# Side-chain replacements in a minibinder for diacylglycerol O-acyltransferase

The target is a bacterial diacylglycerol O-acyltransferase.

Target sequence: MSQIKDGLVSIGATTLAGINAPAPPTPFNVDIGPHRRYTFLDADLAEFKAIKDSLGGTLNDVVLASVTLALGRYLREHGHPTDGLVLKAMVPVSVRAKSEHGALGNKVAAMWAPLPVGVENPAECLRRISSSMEDLKNSGQAVGAQVLTNLAGFAPPTIMSQAARLQARQPFFNLVVTNVPGPQFPLYLLGRRLQVLFPVVPLAQRQALGIAVMSYDGHLGFGLLGDYDSLPEIEGIREDLESAVDSLARTAGVRRRSAKKAASDRKPTRRSSAGRSASARPAGAS

Starting binder: MLLLRLDDGQEVFAEVERIDDDRVEVTFLVFDEETGEWTKYEKTVPIPDDDDDDDRLEDIAKAAAENEEGNGKPIALIAVLFYEFFDFF

This is the structural model for those sequences.
């Protein structure tokens, strides 16, 4: 019983942080259609670890900083002011409450991450993100998200109805950003070694961009999914992401091990025809 | 969904769908440039029970190896990894 009351306080803090500072309007937060554009970046996991070891933060913080720097540059290049702009990213995490209470422990938790896209200095961007993520961890955001799921079963309809209306009118998040650890040993398919994998995260309503990241055997694969009509320049975001990674690596005093190979997707892009709906369509479309 | 790139440059799409409490279905779509056609491979993969995730990837790999024939081992492992880390949206 006190869990419900404590959950209301924790959900209130997490939800009120989202509601009290709703996601700012951006070119990424528009109505979207049924078709997608997809692109990807093959990055070096060891380089990201070296950046973390030099500049501080967690590996996830470096990923978020890379995304933050890239989105900030993209927005400025498209005439959208970034001074003081902080995007809200939803960061899904798997919560495995092993042998705890069973079904409730197997739910997905959501953390949110502030992306200070107005910060252009790579080290400062990373420091801001690392500090914010530490504060959010200390606030129990993952526990709050799980209690929100439980509260949906026990909450008065009025509270859930108001939260749903706020979510429908004013999105709480600008985009989803995932980062999933994968196996660090080679896998094989069709008699060939799997070189790298790129994840795809589906777009939420009124979110034109989703970014998914997964590590595999020394690679860190970034998948960028965009709405076909409202985000025609998704390749620009990929290029800005590549530049952001380079800026972080240079600031950290490390070098990218495979700069030419990691940029192979930038050659005059046989993949640009594949950036059409055929390669960007979720597999469910077929 | 995952986009997989093999060491010969072949790109394969992988999709995972839960069948029931204990199983997932993995679909791989492979484009054959010589014929211009897509080839579909499907595999049903069990979802391992696990009270401890310290060795979970190793346990998943072991289970996939024990239940696979031919080229199925990587398929099963990738499917379970995708289910564990991505398909909870």
């Amino acid at each position: 019983m006190s869990q419900i009351k404590d959950g209301l306080v924790s959900i209130g803090a997490t939800t009120l942080a989202g509601i009290n500072a709703p996601a700012p309007p951006t070119p990424f937060n528009v109505d979207i259609g049924p078709h997608r554009r997809y692109t990807f970046l093959d990055a070096d996991l060891a380089e990201f670890k070296a950046i973390k070891d030099s500049l501080g933060g967690t590996l996830n913080d470096v990923v978020l900083a890379s995304v933050t720097l890239a989105l900030g540059r993209y927005l400025r290049e498209h005439g959208h002011p970034t001074d003081g702009l902080v995007l809200k990213a939803m960061v899904p995490v798997s919560v495995r409450a092993k042998s705890e209470h069973g079904a409730l422990g197997n739910k997905v938790a959501a953390m949110w991450a502030p992306l200070p896209v107005g910060v252009e200095n790579p080290a400062e961007c990373l420091r801001r993100i690392s500090s914010s993520m530490e504060d959010l961890k200390n606030s129990g955001q993952a526990v709050g998200a799980q209690v929100l799921t439980n509260l949906a079963g026990f909450a008065p309809p009025t509270i859930m109805s108001q939260a749903a209306r706020l979510q429908a009118r004013q999105p709480f998040f600008n985009l989803v950003v995932t980062n999933v650890p994968g196996p660090q040993f080679p896998l094989y398919l069709l008699g060939r070694r799997l070189q790298v994998l790129f994840p795809v995260v589906p777009l939420a309503q009124r979110q034109a961009l989703g970014i998914a990241v997964m590590s595999y055997d020394g690679h860190l694969g970034f998948g960028l999914l965009g709405d076909y009509d409202s985000l025609p320049e998704i390749e620009g975001i990929r290029e800005d992401l590549e530049s952001a990674v380079d800026s972080l690596a240079r600031t950290a005093g490390v070098r990218r091990r495979s700069a030419k190979k990691a940029a192979s997707d930038r050659k005059p892009t046989r993949r640009s025809s594949a950036g059409r709906s055929a390669s960007a369509r979720p597999a469910g479309a077929s | 969904m995952l986009l997989l790139r093999l060491d010969d440059g072949q790109e394969v799409f992988a999709e995972v769908e839960r069948i029931d409490d204990d199983r997932v279905e993995v679909t791989f779509l492979v484009f054959d440039e010589e014929t211009g056609e897509w080839t579909k491979y499907e595999k049903t993969v069990p979802i391992p029970d696990d009270d401890d995730d310290d060795d979970r990837l190793e346990d998943i790999a072991k289970a996939a190896a024990e239940n696979e024939e031919g080229n199925g081992k990587p398929i099963a492992l990738i499917a379970v990894l995708f289910y564990e880390f991505f398909d909870f949206f």

Every structure and every effect on binding described here comes from computation, not from experiment.

## Ile78→Ala + Phe89→Leu

Is Ile78→Ala + Phe89→Leu affinity-enhancing, affinity-reducing or affinity-neutral? It is predicted to be about neutral, so the starting binder remains the reference, the best design so far.

In the binder's second helix, Ile78 rests against target Leu187, which the smaller alanine only grazes. At the binder's tail, Phe89 reaches target Pro92, Val176, Thr178 and Val201, whereas leucine meets Met90 and Pro92. The binder shifts and makes fresh contacts with target Pro181 and Phe185, which may offset the losses.

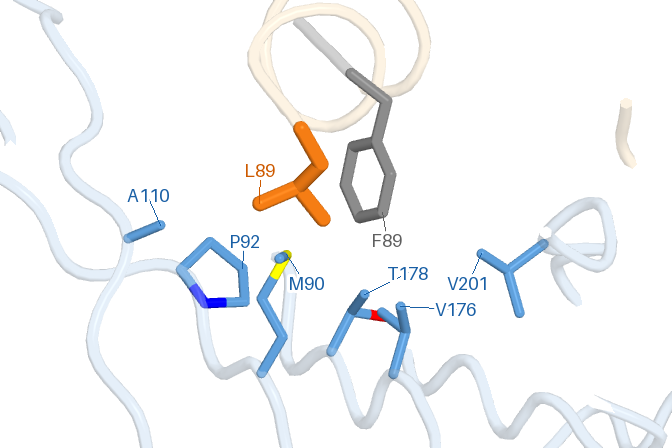
Phe89→Leu near target Met90, Pro92, Val176, Thr178 and Val201, with the old side chain gray, the new one orange and target residues blue. Only one of the repeated predictions is pictured each time, with dashes for its possible hydrogen bonds; only those that persist from model to model count as bonds in the text.

## Phe28→His + Asp52→Arg

Does Phe28→His + Asp52→Arg push affinity up or down? Down, according to the model, and the reference stays.

Phe28, on the binder's third strand, lies against target Leu189, a contact that the more polar histidine fails to keep. Binder loop position 52 has no lasting contact with either side chain. Losing a hydrophobic partner for Leu189 is a plausible cause, although the charge reversal could also contribute.

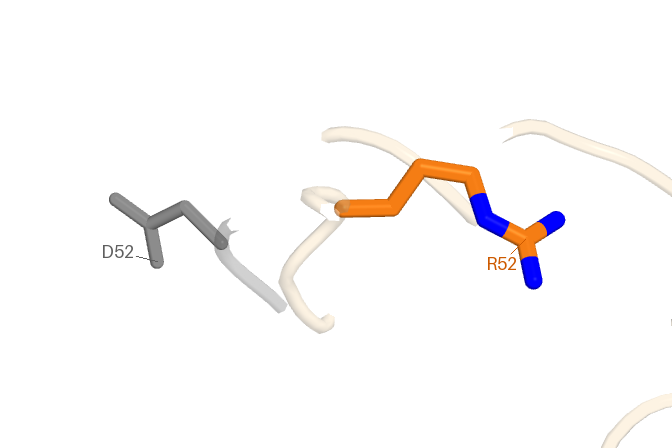
Asp52→Arg, with the old binder laid onto the new pose and no target residue close enough to draw.

## Tyr41→Met + Asp51→Asn

Does the Tyr41→Met + Asp51→Asn variant gain or lose affinity? Neither: predicted affinity is about the same, and the variant is not kept.

On the binder's fourth strand, methionine takes over tyrosine's contact with target Leu190, suggesting that a flexible hydrophobic chain can stand in for the ring. Binder Asp51, in a loop, only brushes target Lys98, so asparagine has little to give up.

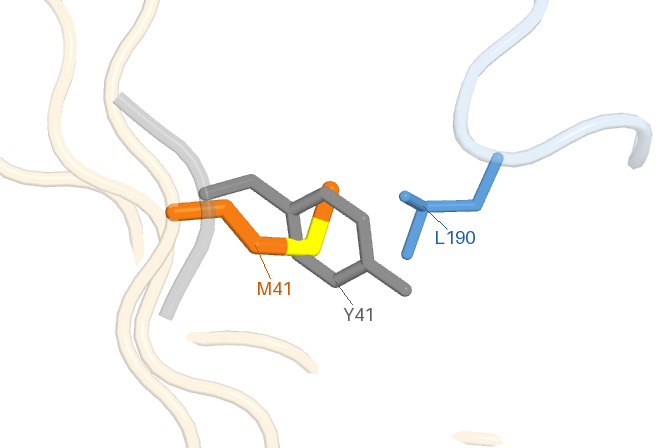
Tyr41→Met beside target Leu190.

## Arg5→His

Is Arg5→His deleterious to binding? No, it is predicted to be advantageous, and this variant becomes the reference.

Position 5 lies on the binder's first strand, whose backbone hydrogen-bonds to target Gln195 and Val196. Histidine preserves those bonds and arginine's contacts with target Phe40 and Val196, and it also reaches Phe198. A compact ring probably suits this aromatic patch better than a long, charged chain. The pose also adjusts, bringing binder Ile75 against target Leu187 and Leu194.

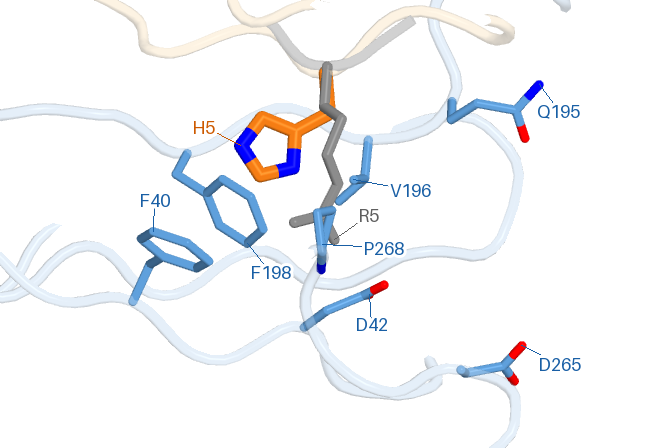
Arg5→His among target Phe40, Gln195, Val196 and Phe198.

## Leu77→Trp

Could Leu77→Trp boost binding? No, it is expected to reduce binding, and it is dropped.

In the current reference, Leu77 of the binder's second helix has no persistent target contact. Tryptophan reaches target Leu187, but the binder moves: its Ile75 leaves target Leu187 and Leu194, and its Phe82 leaves target Val180. The bulky ring seems to unseat the helix, costing more than it adds.

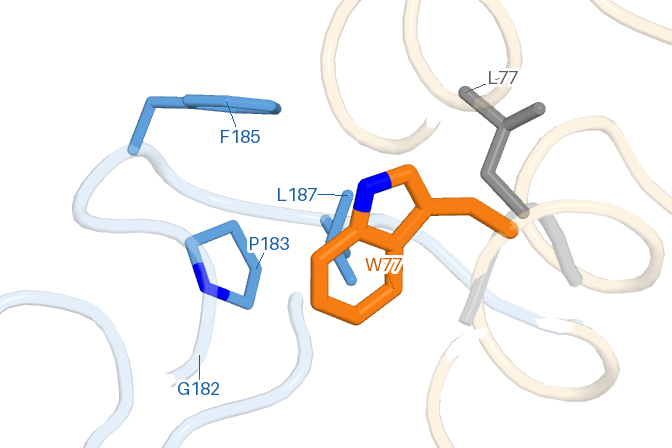
Leu77→Trp near target Pro183, Phe185 and Leu187.

## Asp51→Leu + Pro74→Leu

What happens to binding with Asp51→Leu + Pro74→Leu? Predicted binding gets weaker, so the reference holds.

Binder position 51 is clear of the target before and after. Pro74, early in the binder's second helix, just skims target Leu187, while leucine engages both Leu187 and Leu189. Yet binder Ile75 and Phe82 again lose their hydrophobic partners. Added bulk may displace the helix, though neither replacement is tested alone.

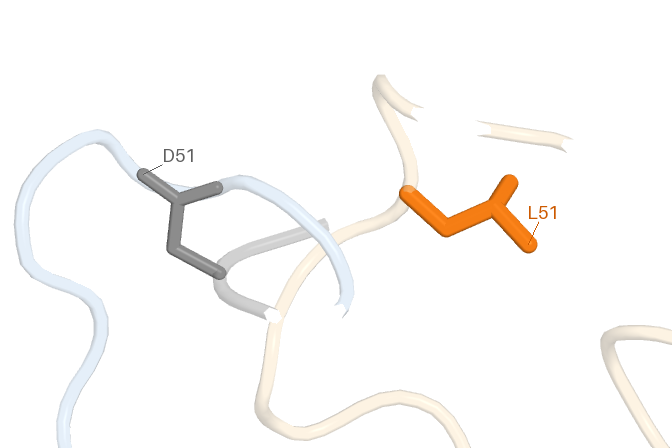
Asp51→Leu, with the old binder laid onto the new pose and no target residue near enough to show.

## Leu3→Ile + Tyr41→Trp

How would you categorise the effect of Leu3→Ile + Tyr41→Trp on affinity? It is predicted to be strongly affinity-reducing, and the variant is discarded.

Leu3, on the binder's first strand, nestles among target Tyr38, Phe40 and Phe198 and shares a backbone hydrogen bond with Phe198. Binder Tyr41 covers target Leu190. The variant cannot be placed reliably, so its contacts are unknown. Isoleucine's branch near the backbone might fit the aromatic cluster poorly, or tryptophan might be too large where methionine was tolerated.

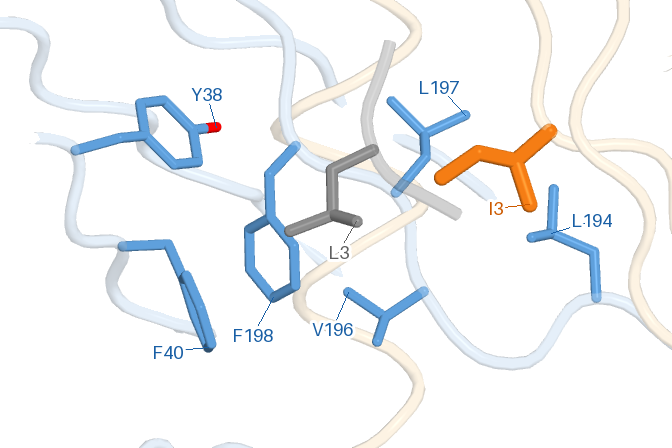
Leu3→Ile, laid onto the earlier design's pose, near target Tyr38, Phe40 and Phe198.

## Asn71→Ser + Leu77→Trp

In your opinion, does Asn71→Ser + Leu77→Trp move affinity up or down? Computed affinity goes down, and neither replacement is kept.

Binder loop position 71 forms no stable contact as asparagine or serine. The binder's Trp77 now touches target Phe185 and Leu187, but its Ile75 and Phe82 lose the same contacts as with tryptophan alone. Serine evidently does not rescue the helix.

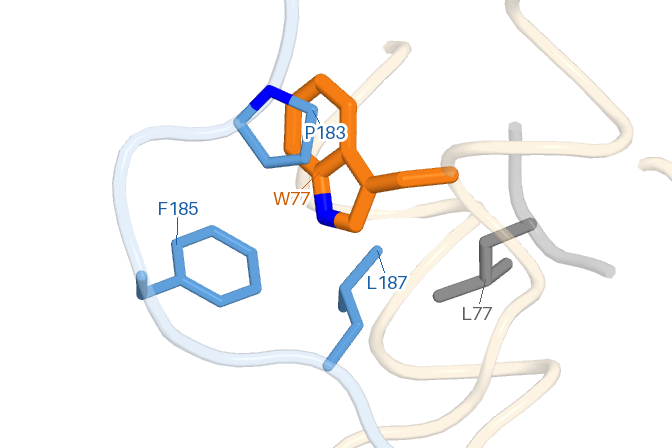
Leu77→Trp beside target Pro183, Phe185 and Leu187.

## Asp50→Asn + Glu69→Arg

Can you tell whether Asp50→Asn + Glu69→Arg gains or loses affinity? It loses a great deal of predicted affinity, leaving the reference in place.

Both positions are in binder loops. Asp50 forms a salt bridge with target Lys107, which neutral asparagine cannot reproduce, while Glu69 has no regular partner. The model finds no dependable binding position for the variant. The missing bridge is a possible cause, but this pair alone cannot establish that.

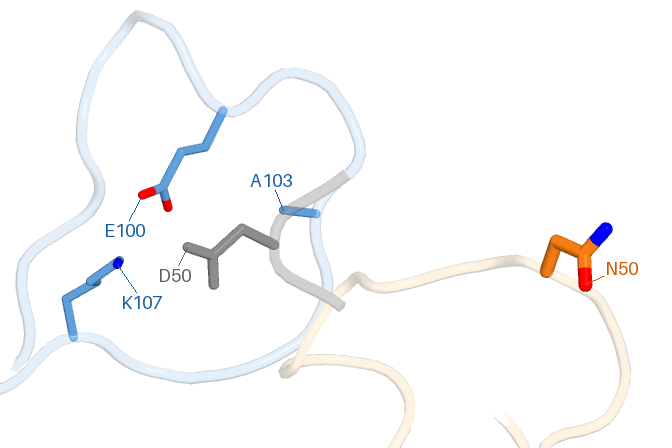
Asp50→Asn, laid onto the earlier design's pose, near target Glu100, Ala103 and Lys107.

## Asp51→Leu + Leu77→Trp

Is Asp51→Leu + Leu77→Trp deleterious to binding? Yes, in the prediction it is, and the reference is retained.

Neither binder position keeps hold of the target, before or after. The pose nevertheless moves, separating binder Tyr41, Ile75 and Phe82 from target Leu190, Leu187 and Val180, respectively. Tryptophan at 77 thus accompanies weaker predicted binding whether or not it reaches the target, which suggests an indirect effect on how the helix sits.

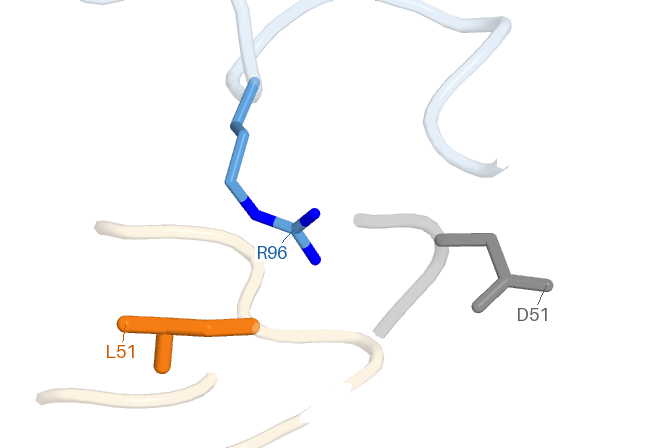
Asp51→Leu near target Arg96, with the old binder laid onto the new pose.

## Met1→Lys + Glu84→Ala

Could Met1→Lys + Glu84→Ala strengthen binding? No, it is expected to weaken binding sharply, and it is set aside.

At the binder's N-terminus, lysine keeps methionine's backbone hydrogen bond and contact with target Val200, though it brings a charge near that hydrophobic residue. In the binder's second helix, Glu84 leans on target Asn106, whereas alanine only glances off Val180 and Met214. Binder Ile75, Phe82 and Phe89 all lose contacts as the pose shifts. Either replacement could be responsible.

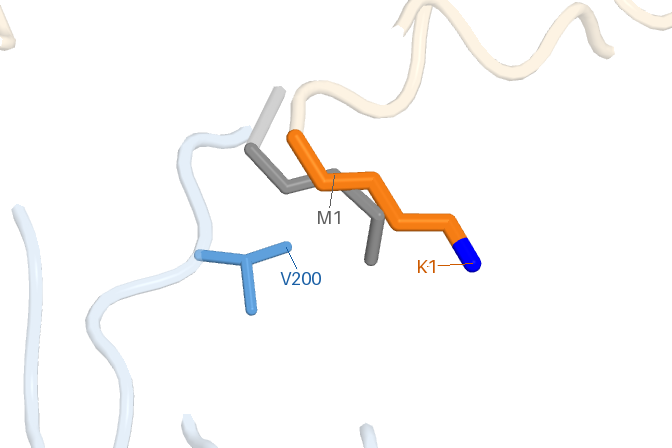
Met1→Lys beside target Val200.

## Glu11→Asp

What happens to binding if we go with Glu11→Asp? Modelled binding weakens, so glutamate stays.

This replacement on the binder's second strand shortens the side chain and keeps its charge. Neither residue contacts the target consistently, so local contacts do not explain the result. Aspartate is generally less suited to strands, which might underlie the shift that takes binder Phe82 off target Val180.

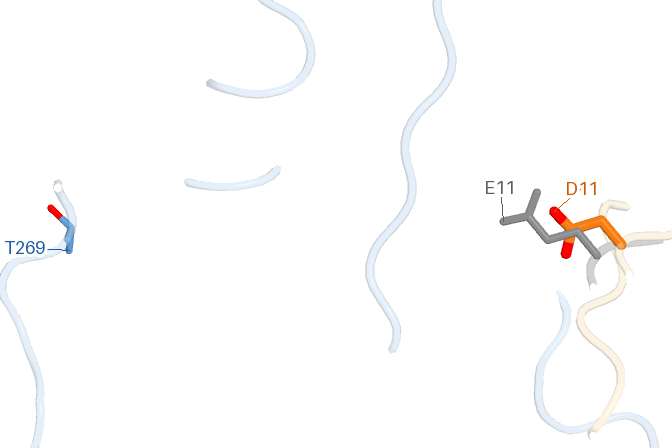
Glu11→Asp with target Thr269.

## Val30→Ile + Lys73→Ala

Would you call Val30→Ile + Lys73→Ala affinity-enhancing, affinity-reducing or affinity-neutral? It is affinity-enhancing in the model, and both replacements enter the reference.

On the binder's third strand, Val30 is out of steady contact, and the longer isoleucine just reaches target Leu190. Position 73, in the second helix, engages the target with neither side chain. The clearer change is in the binder's first helix, where Leu57 settles against target Gly182 and Pro183, and Ile60 against Pro183. The benefit may therefore be indirect, and it cannot be assigned to one replacement.

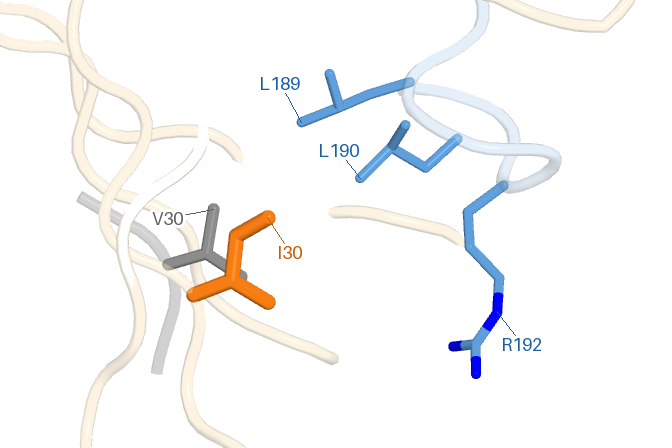
Val30→Ile near target Leu189, Leu190 and Arg192.

## Phe28→Pro + Glu68→His

Does Phe28→Pro + Glu68→His send affinity up or down? Far down, by prediction, and the variant is not adopted.

Binder Phe28 covers target Leu189, while binder Glu68 sits in a loop without a lasting partner. No trustworthy bound structure emerges for the variant. Proline removes the aromatic ring and a backbone hydrogen-bond donor, so it may disrupt the binder's sheet too. Both variants that replace Phe28 fare worse, although each carries a second change.

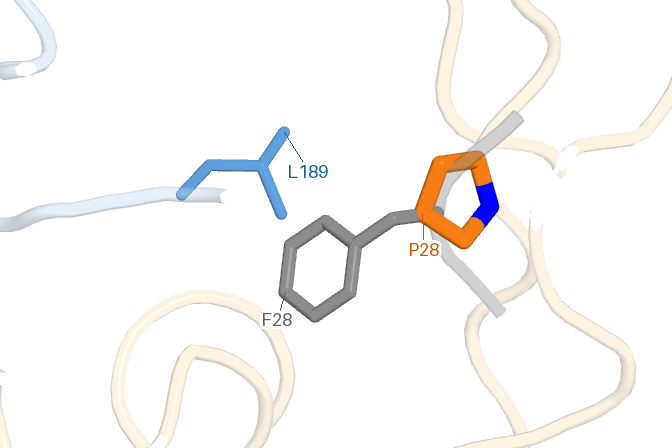
Phe28→Pro with target Leu189.

## Glu69→Arg

Does the Glu69→Arg variant gain or lose affinity? Neither: computed affinity is roughly level, and the reference keeps glutamate.

In this reference, the backbone of binder Glu69 hydrogen-bonds to that of target Gly191. Arginine makes only light contact with target Leu190 and Gly191. Its tolerance here points toward Asp50→Asn as the costly part of the earlier pair, though the reference has changed since then.

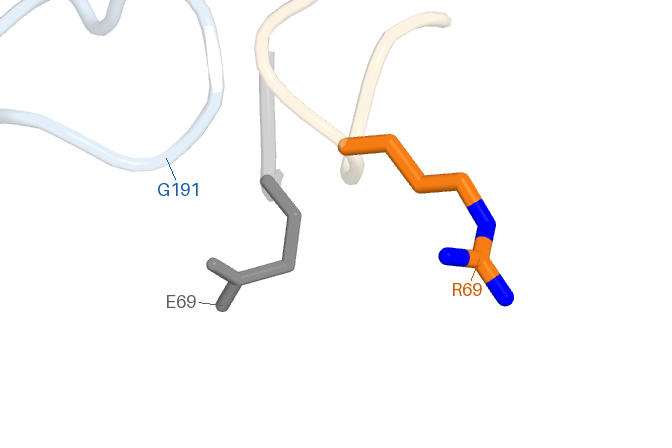
Glu69→Arg beside target Gly191.

## Asp8→Glu + Asp53→Val

Is Asp8→Glu + Asp53→Val deleterious to binding? No, it is predicted to help, and the variant becomes the reference.

In the loop after the binder's first strand, glutamate preserves Asp8's salt bridge with target Arg192. In the first helix, Asp53 pairs with target Arg96, whereas valine sits against Pro181. Binder Leu81 also gains contact with target Val180, and binder Asp52 pairs with Arg96 in this variant. Extra hydrophobic contact with Arg96 still paired could explain the gain, though the replacements are not separated.

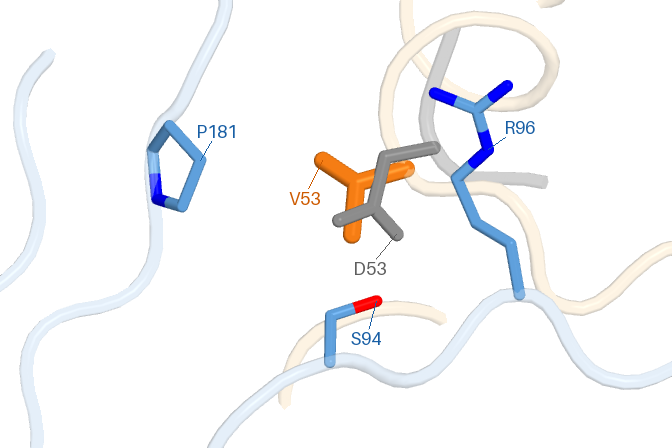
Asp53→Val near target Ser94, Arg96 and Pro181.

## What this target wants from a binder

The best design carries Arg5→His + Asp8→Glu + Val30→Ile + Lys73→Ala + Asp53→Val. It is predicted to bind far better than the starting binder, with a confidently modelled interface.

Final binder: MLLLHLDEGQEVFAEVERIDDDRVEVTFLIFDEETGEWTKYEKTVPIPDDDDVDDRLEDIAKAAAENEEGNGAPIALIAVLFYEFFDFF

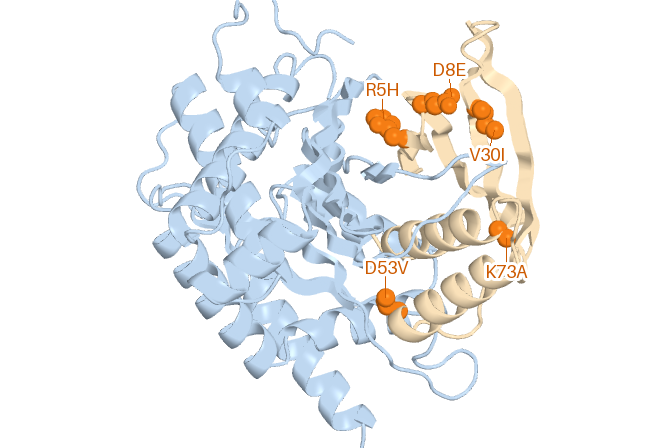
The whole final complex, with the target pale blue, the binder pale orange and side chains that differ from the start as orange spheres.

The predictions favor a first strand that pairs its backbone with target Arg193, Gln195, Val196, Phe198 and Val200. Binder Leu3 and His5 face the target's aromatic patch around Phe40 and Phe198, and histidine at 5 is the only gain traced to a single replacement.

They also favor broad hydrophobic cover. Binder Phe28 and Tyr41 meet target Leu189 and Leu190, with methionine apparently acceptable at 41. Binder Val53, Leu57 and Ile60 line target Pro181 to Pro183. In the second helix, binder Ile75 lies against target Leu187 and Leu194, and binder Phe82 against target Val180, contacts that repeatedly vanish in variants predicted to be weaker. At the edges, acidic side chains at binder 8 and 52 suit target Arg192 and Arg96, and Asp50 is probably worth keeping.

The predictions disfavor tryptophan at binder 77 and aspartate at 11. Paired replacements also cast doubt on histidine or proline at 28, leucine at 51 or 74, Leu3→Ile + Tyr41→Trp and Met1→Lys + Glu84→Ala. In these models, a new contact tends to help only when the existing ones largely survive.